# Reading a minibinder interface on a PemK-like protein, one design at a time

The target is a PemK-like protein from Chromatiaceae, and the sequence here may be one domain of it. PemK proteins are best known as the toxin halves of bacterial toxin-antitoxin pairs. The binder is an 84-residue helical minibinder.

Target sequence: MPQPCELVLLRFPFSDVKEAKLRPVLVLTRPNPQGDFIGAQITSQLHHIPQLRLSDSDFALGRLPKPSVLRPDKLFTLNKDLVVRRVGRLNHPGFVRALAAICECLGCPNDEISNEGPQ

Starting binder sequence: DLEELYKLAFKIFYYYELYKKTGDEEYIDKIKKLILKLAKKYSAEDIAAAMYLVADADDEESQKIAQEIAKLIKKVFKENGLLN

The site combines strands and loops. Its greasy patches include the target's L9, L22, P24, P65 and V87, and around them sit positive charges: K21, R23, R63, K66 and R85. The starting binder covers it with helix 1, helix 3, the loop after helix 3, and helix 4. Nothing here has been tested at the bench: the structures and the effects on binding are all model predictions.

Each design below changes the best design so far, which at first is the starting binder.

## 1. Y6->M / D58->N

This design, with one mutation in helix 1 and one in the loop, is predicted to destabilize the complex severely, so the starting binder stays the best design so far. Before the change, the Y6 side chain H-bonds to the backbone of the target's R63 and packs against R63 and P65. D58 forms a salt bridge with R23, H-bonds to T43 and packs on Q45. Afterwards the model cannot place the binder reliably, so there are no new contacts to read. A likely factor is lost polarity and charge: methionine has no hydroxyl, and asparagine is neutral beside R23. The two effects can't be separated.

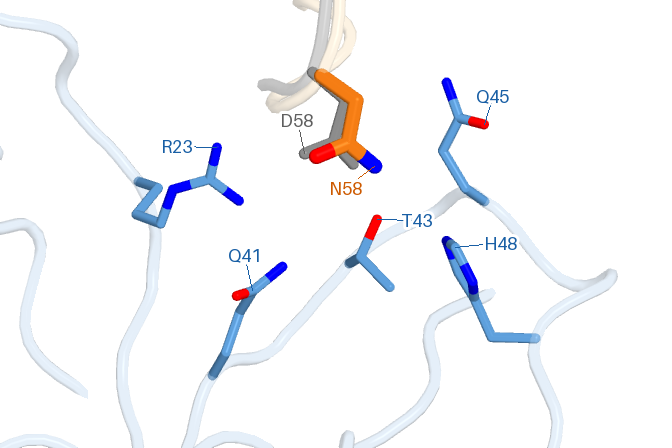
D58->N laid onto the earlier design's pose, with the old side chain in gray, the new one in orange and target residues including R23, T43 and Q45 in blue. Here and below, any dashes link polar atoms that lie close in one sampled model; some don't hold up in repeat predictions, and the text doesn't count them.

## 2. E3->D / Y52->F

The pair is predicted to stabilize the complex, and this becomes the best design so far. E3, in helix 1, only grazes the target's R63, whereas D3 forms a salt bridge with it. In helix 3, F52 keeps the packing of Y52 on L9 and L22. Q67 loses its contact with E19. The new charge pairing probably helps, and the tyrosine hydroxyl at 52 seems dispensable, though the mutations were not tried separately.

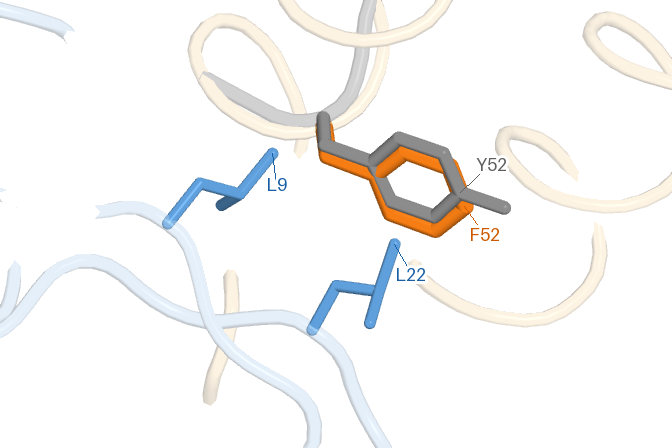
Y52->F beside the target's L9 and L22.

## 3. F10->P / E45->M

This design is predicted to destabilize the complex severely, and the best design so far is unchanged. F10, in helix 1, packs on the target's P65 and K66; E45, in helix 3, packs on R85. With both replaced, the predicted binding arrangement is too uncertain to interpret. Proline is a poor fit within a helix and also removes the aromatic ring, which may account for much of the loss, but E45->M could contribute.

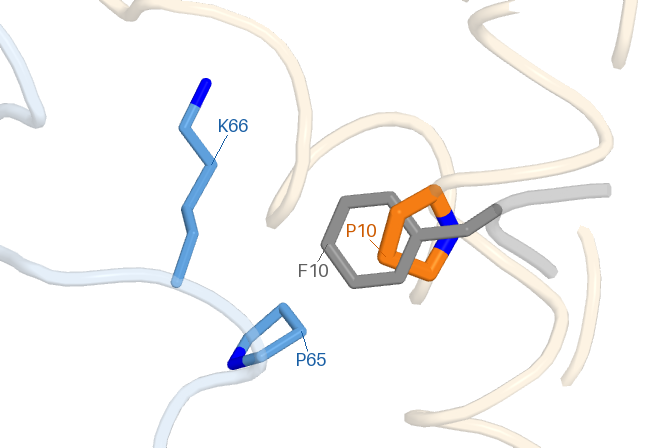
F10->P beside the target's P65 and K66.

## 4. L2->F / Y6->I

Two helix 1 mutations together are predicted to destabilize the complex by a large margin, so the design is dropped. L2 packs on the target's G62, and Y6 holds the R63 backbone while packing on R63 and P65. No trustworthy arrangement comes back for the variant. Isoleucine is greasy but cannot replace the tyrosine's H-bond, a plausible part of the problem; the share due to the larger side chain at position 2 is unknown.

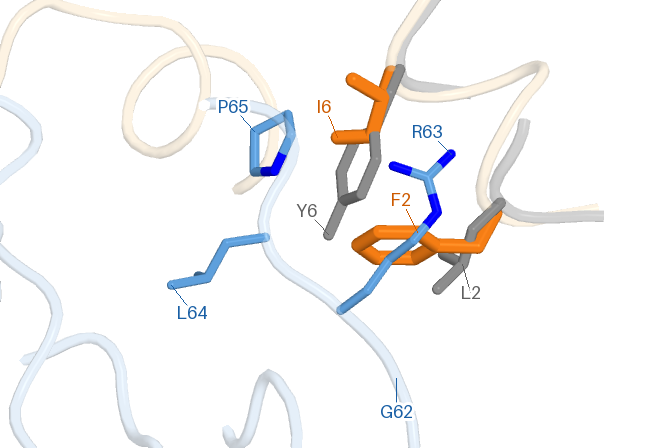
L2->F and Y6->I laid onto the earlier design's pose, near the target's G62, R63, L64 and P65.

## 5. Y6->F / D46->K

Again the complex is predicted to be strongly destabilized, and the best design so far stands. Phenylalanine keeps the ring of Y6 but not the hydroxyl that H-bonds to the R63 backbone. In helix 3, D46 forms a salt bridge with the target's R85, and lysine puts a positive charge there instead. The model loses confidence in how the partners meet. Repulsion between K46 and R85 is a reasonable suspect, but the pair leaves the blame shared.

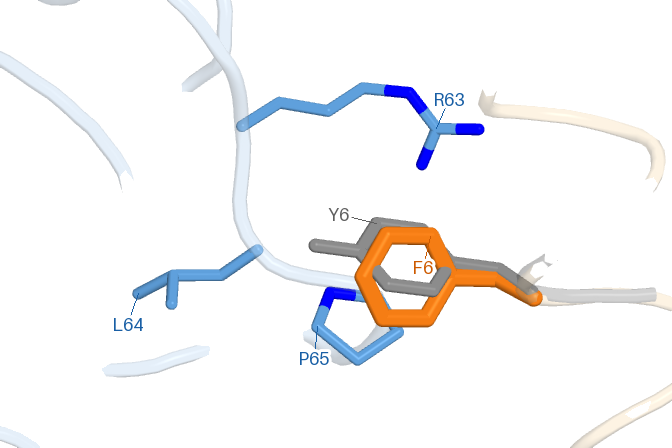
Y6->F laid onto the earlier design's pose, near the target's R63, L64 and P65.

## 6. A55->Y / Q63->E

This combination is predicted to destabilize the complex severely and is not carried forward. A55 sits in the loop, where its backbone H-bonds to the target's K66. Q63, in helix 4, packs on K21 and uses its side chain to H-bond to the L22 backbone. Neither set of contacts can be traced with confidence in the variant. The bulk of tyrosine may not suit a spot that holds a small alanine close to the target, though Q63->E is not cleared.

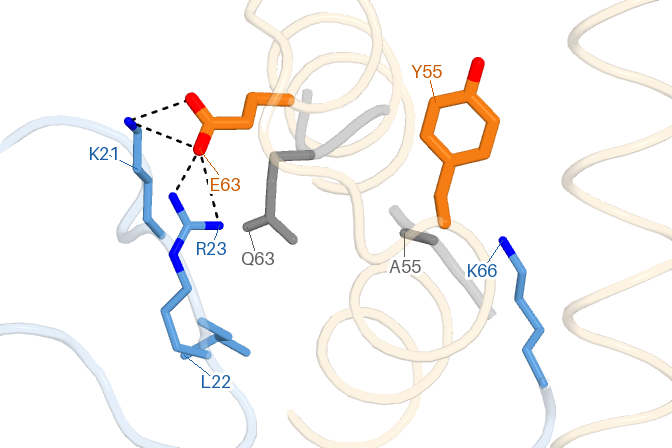
A55->Y and Q63->E, with the target's K21, L22, R23 and K66.

## 7. L53->K / Q67->N

Here too the prediction is severe destabilization, with no change to the best design so far. L53, in helix 3, packs on the target's P24, P65 and V87, a greasy surface. Q67, in helix 4, makes only marginal contact with E19 and A20. The variant has no dependable predicted pose. A charged lysine is a poor replacement for leucine in such surroundings, which probably matters, but Q67->N is changed at the same time.

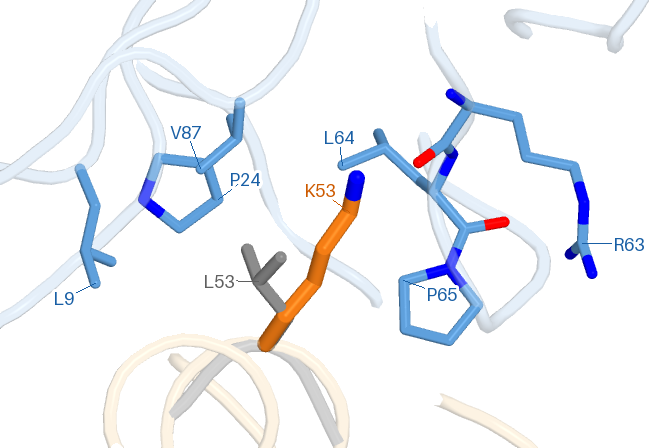
L53->K laid onto the earlier design's pose, near target residues including P24, P65 and V87.

## 8. Y6->L / D46->S

The design is predicted to destabilize the complex severely, and it is set aside. Leucine at position 6 can't make the side-chain H-bond to the R63 backbone, and serine at 46 has no charge to pair with the target's R85. The model again fails to settle on a binding arrangement. Losing these polar interactions is the simplest explanation, without showing which one weighs more.

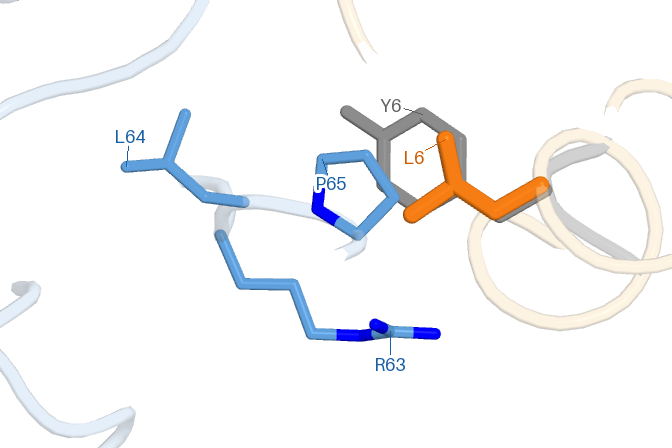
Y6->L laid onto the earlier design's pose, near the target's R63, L64 and P65.

## 9. E60->D / Q63->N / K64->R

These three helix 4 mutations together are predicted to stabilize the complex, giving a new best design so far. E60 has no steady contact with the target, while D60 forms a salt bridge with K21. N63 retains both the packing on K21 and the side-chain H-bond to the L22 backbone. Position 64 has no steady contact before or after. Nearby, the Q67 side chain gains an H-bond to the A20 backbone. The added charge pairing is a likely contributor, though the gain belongs to the set.

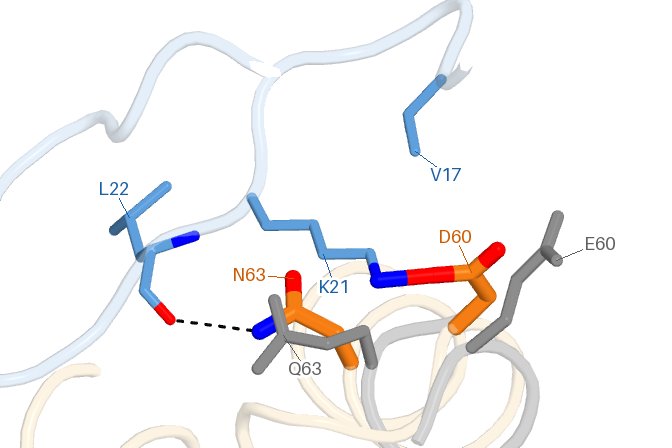
E60->D and Q63->N, with the target's V17, K21 and L22.

## 10. Y6->F / F10->E / E45->D

This design is predicted to destabilize the complex, plainly but not drastically, so it is not kept. F6 still packs on the target's R63 and P65 but loses the H-bond to the R63 backbone. E10 hardly reaches P65, D45 hardly reaches R85, and L53 loses its packing on P24. Replacing an aromatic ring with a charged side chain beside P65 probably costs packing, one of several losses here.

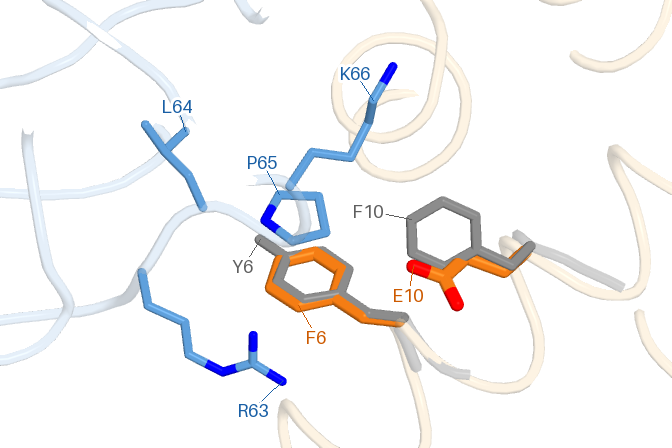
Y6->F and F10->E, with the target's R63, L64, P65 and K66.

## 11. F10->L / N63->H

The pair is predicted to destabilize the complex, again by a plain margin, and the best design so far holds. L10 makes only weak contact with the target's P65 and K66, where F10 packs. H63 keeps the contacts of N63 with K21 and L22. Y6 gains packing on L64, but E45 loses R85, the A55 backbone loses K66, and Q67 loses the A20 backbone. Leucine lacks the flat ring of phenylalanine, which may explain the weaker contact at 10; the more distant losses have no obvious cause.

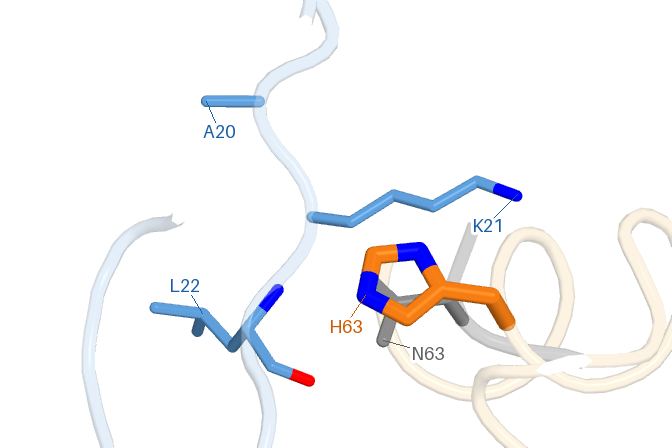
N63->H beside the target's A20, K21 and L22.

## 12. A57->Y / S62->D

This design is predicted to stabilize the complex and becomes the best design so far. A57, in the loop, packs on the target's R23 and H-bonds to it through its backbone. Y57 keeps that H-bond, adds a backbone H-bond to S44, packs on P24, I42, T43, S44 and K66, and H-bonds to S68. D56 also gains an H-bond to S44. Position 62 has no steady contact either way. The larger aromatic side chain probably helps by covering more of the target.

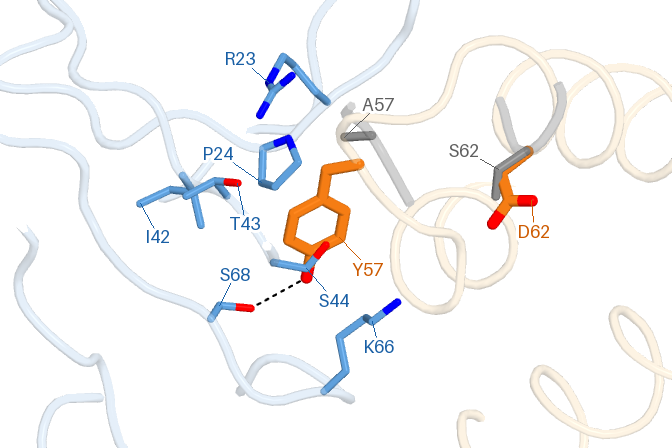
A57->Y and S62->D, with target residues including P24, I42, T43, S44 and S68.

## 13. E45->D / A55->R

The prediction is severe destabilization, so Y57 and D62 stay in a design without these mutations. D45 still packs on the target's R85. R55, however, only brushes K66 and loses the backbone H-bond to it. V54 loses its own backbone H-bond to K66, and F10 loses its packing on P65. As with tyrosine at this position, the size of arginine is a plausible problem.

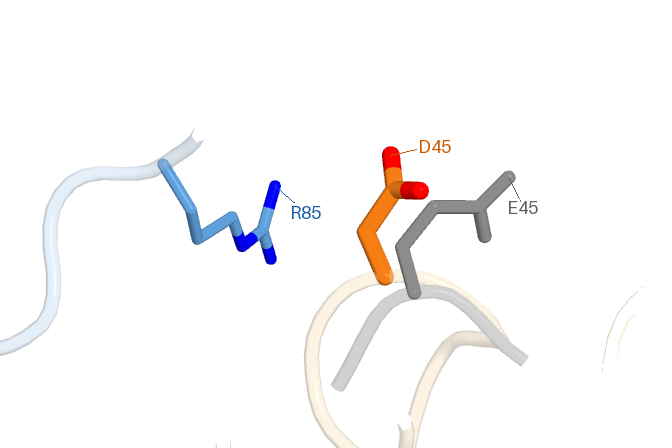
E45->D beside the target's R85.

## 14. E45->D / L53->D

This pair is predicted to destabilize the complex severely, and it is rejected. The binder now sits differently on the target. D53 leaves P24, P65 and V87 and instead contacts T43 and S44, with H-bonds to both, while D45 has no steady contact. An acidic side chain suits polar neighbours better than greasy ones, which fits the move.

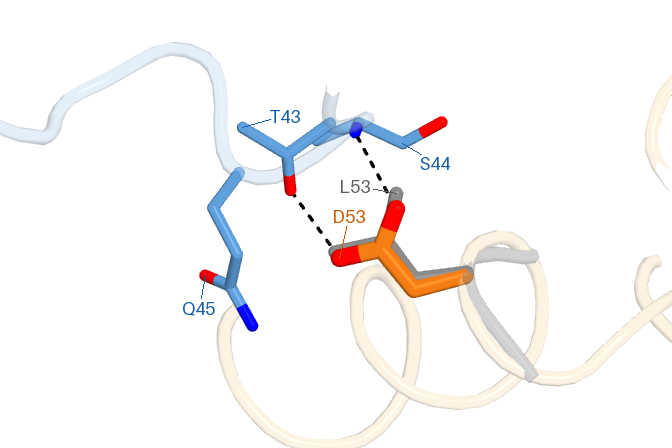
L53->D in the new pose, with the old binder laid onto it, near the target's T43, S44 and Q45.

## 15. D46->G / L53->Y

Severe destabilization is predicted once more, and the best design so far remains. Glycine at 46 has no side chain to pair with the target's R85. Tyrosine at 53 is larger than leucine and brings a hydroxyl towards P24, P65 and V87. The model offers no pose firm enough to show what replaces the old contacts. Loss of the charge at 46 and a poor fit at 53 are both plausible causes.

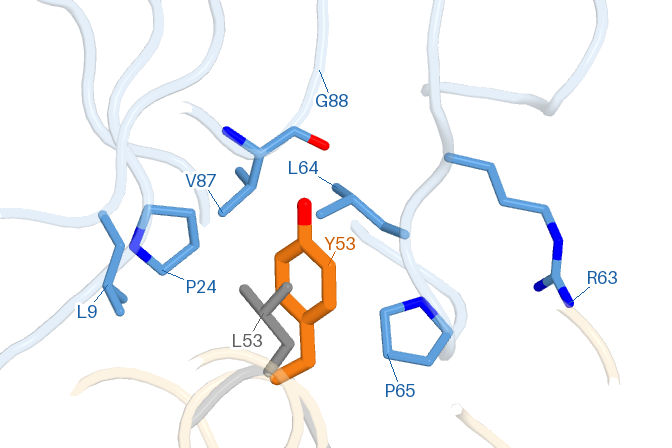
L53->Y laid onto the earlier design's pose, near target residues including P24, P65 and V87.

## 16. A49->V / F52->N / L53->Q

This helix 3 triple is predicted to destabilize the complex severely and is not carried forward. A49 lightly touches the target's L9 and R85, F52 packs on L9 and L22, and L53 packs on P24, P65 and V87. The variant's placement is too uncertain to compare contact by contact. Two greasy side chains become polar against a greasy surface, a likely reason, with the role of A49->V unresolved.

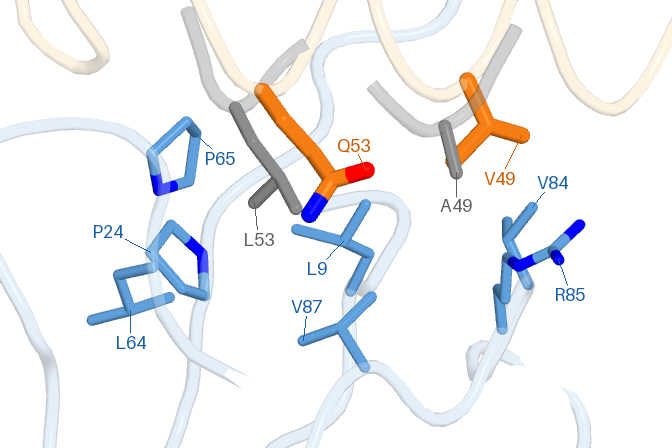
A49->V and L53->Q, with target residues including L9, P24, P65, R85 and V87.

## The overall best design

The best design overall is the one with A57->Y / S62->D, built on the mutations kept from designs 2 and 9. It is predicted to stabilize the complex by a large margin over the starting binder.

Final binder sequence: DLDELYKLAFKIFYYYELYKKTGDEEYIDKIKKLILKLAKKYSAEDIAAAMFLVADYDDDEDNRIAQEIAKLIKKVFKENGLLN

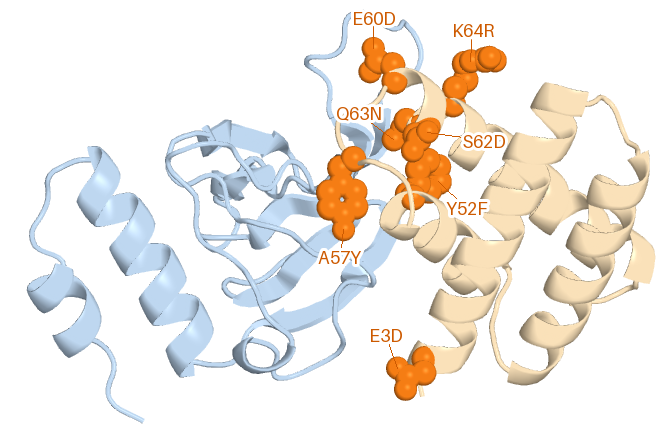
The whole final complex, with the target in pale blue, the binder in pale orange and the side chains that differ from the start as orange spheres.

## What this target wants from a binder

The predictions favor a greasy core in helix 3. Leucine at 53 suits the target's P24, P65 and V87; lysine, aspartate, tyrosine and glutamine all appear in designs that fare far worse. Phenylalanine at 52 serves well against L9 and L22.

In helix 1, the predictions favor tyrosine at 6, for both its packing and its H-bond to the R63 backbone, and phenylalanine at 10, over proline, glutamate or leucine. Every test of these positions came with other mutations, so their individual weights remain uncertain.

Around the core, acids suit the target's positive charges: D3 with R63, D46 with R85, D58 with R23 and D60 with K21. Neutral or positive replacements at 46, and a neutral one at 58, appear only in designs that lose out. E45 also lies against R85, but its importance is less clear.

In the loop, the predictions favor a small residue at 55, where tyrosine and arginine both feature in poor designs, and a large aromatic one at 57. In helix 4, asparagine at 63 works within the best design; histidine keeps the same contacts but comes in a weaker pair.

What to avoid, then, is polar or charged side chains facing the greasy patch, bulk at 55, and loss of the acids that meet the target's arginines. Since the mutations were made in groups, these are well-supported leanings rather than isolated effects.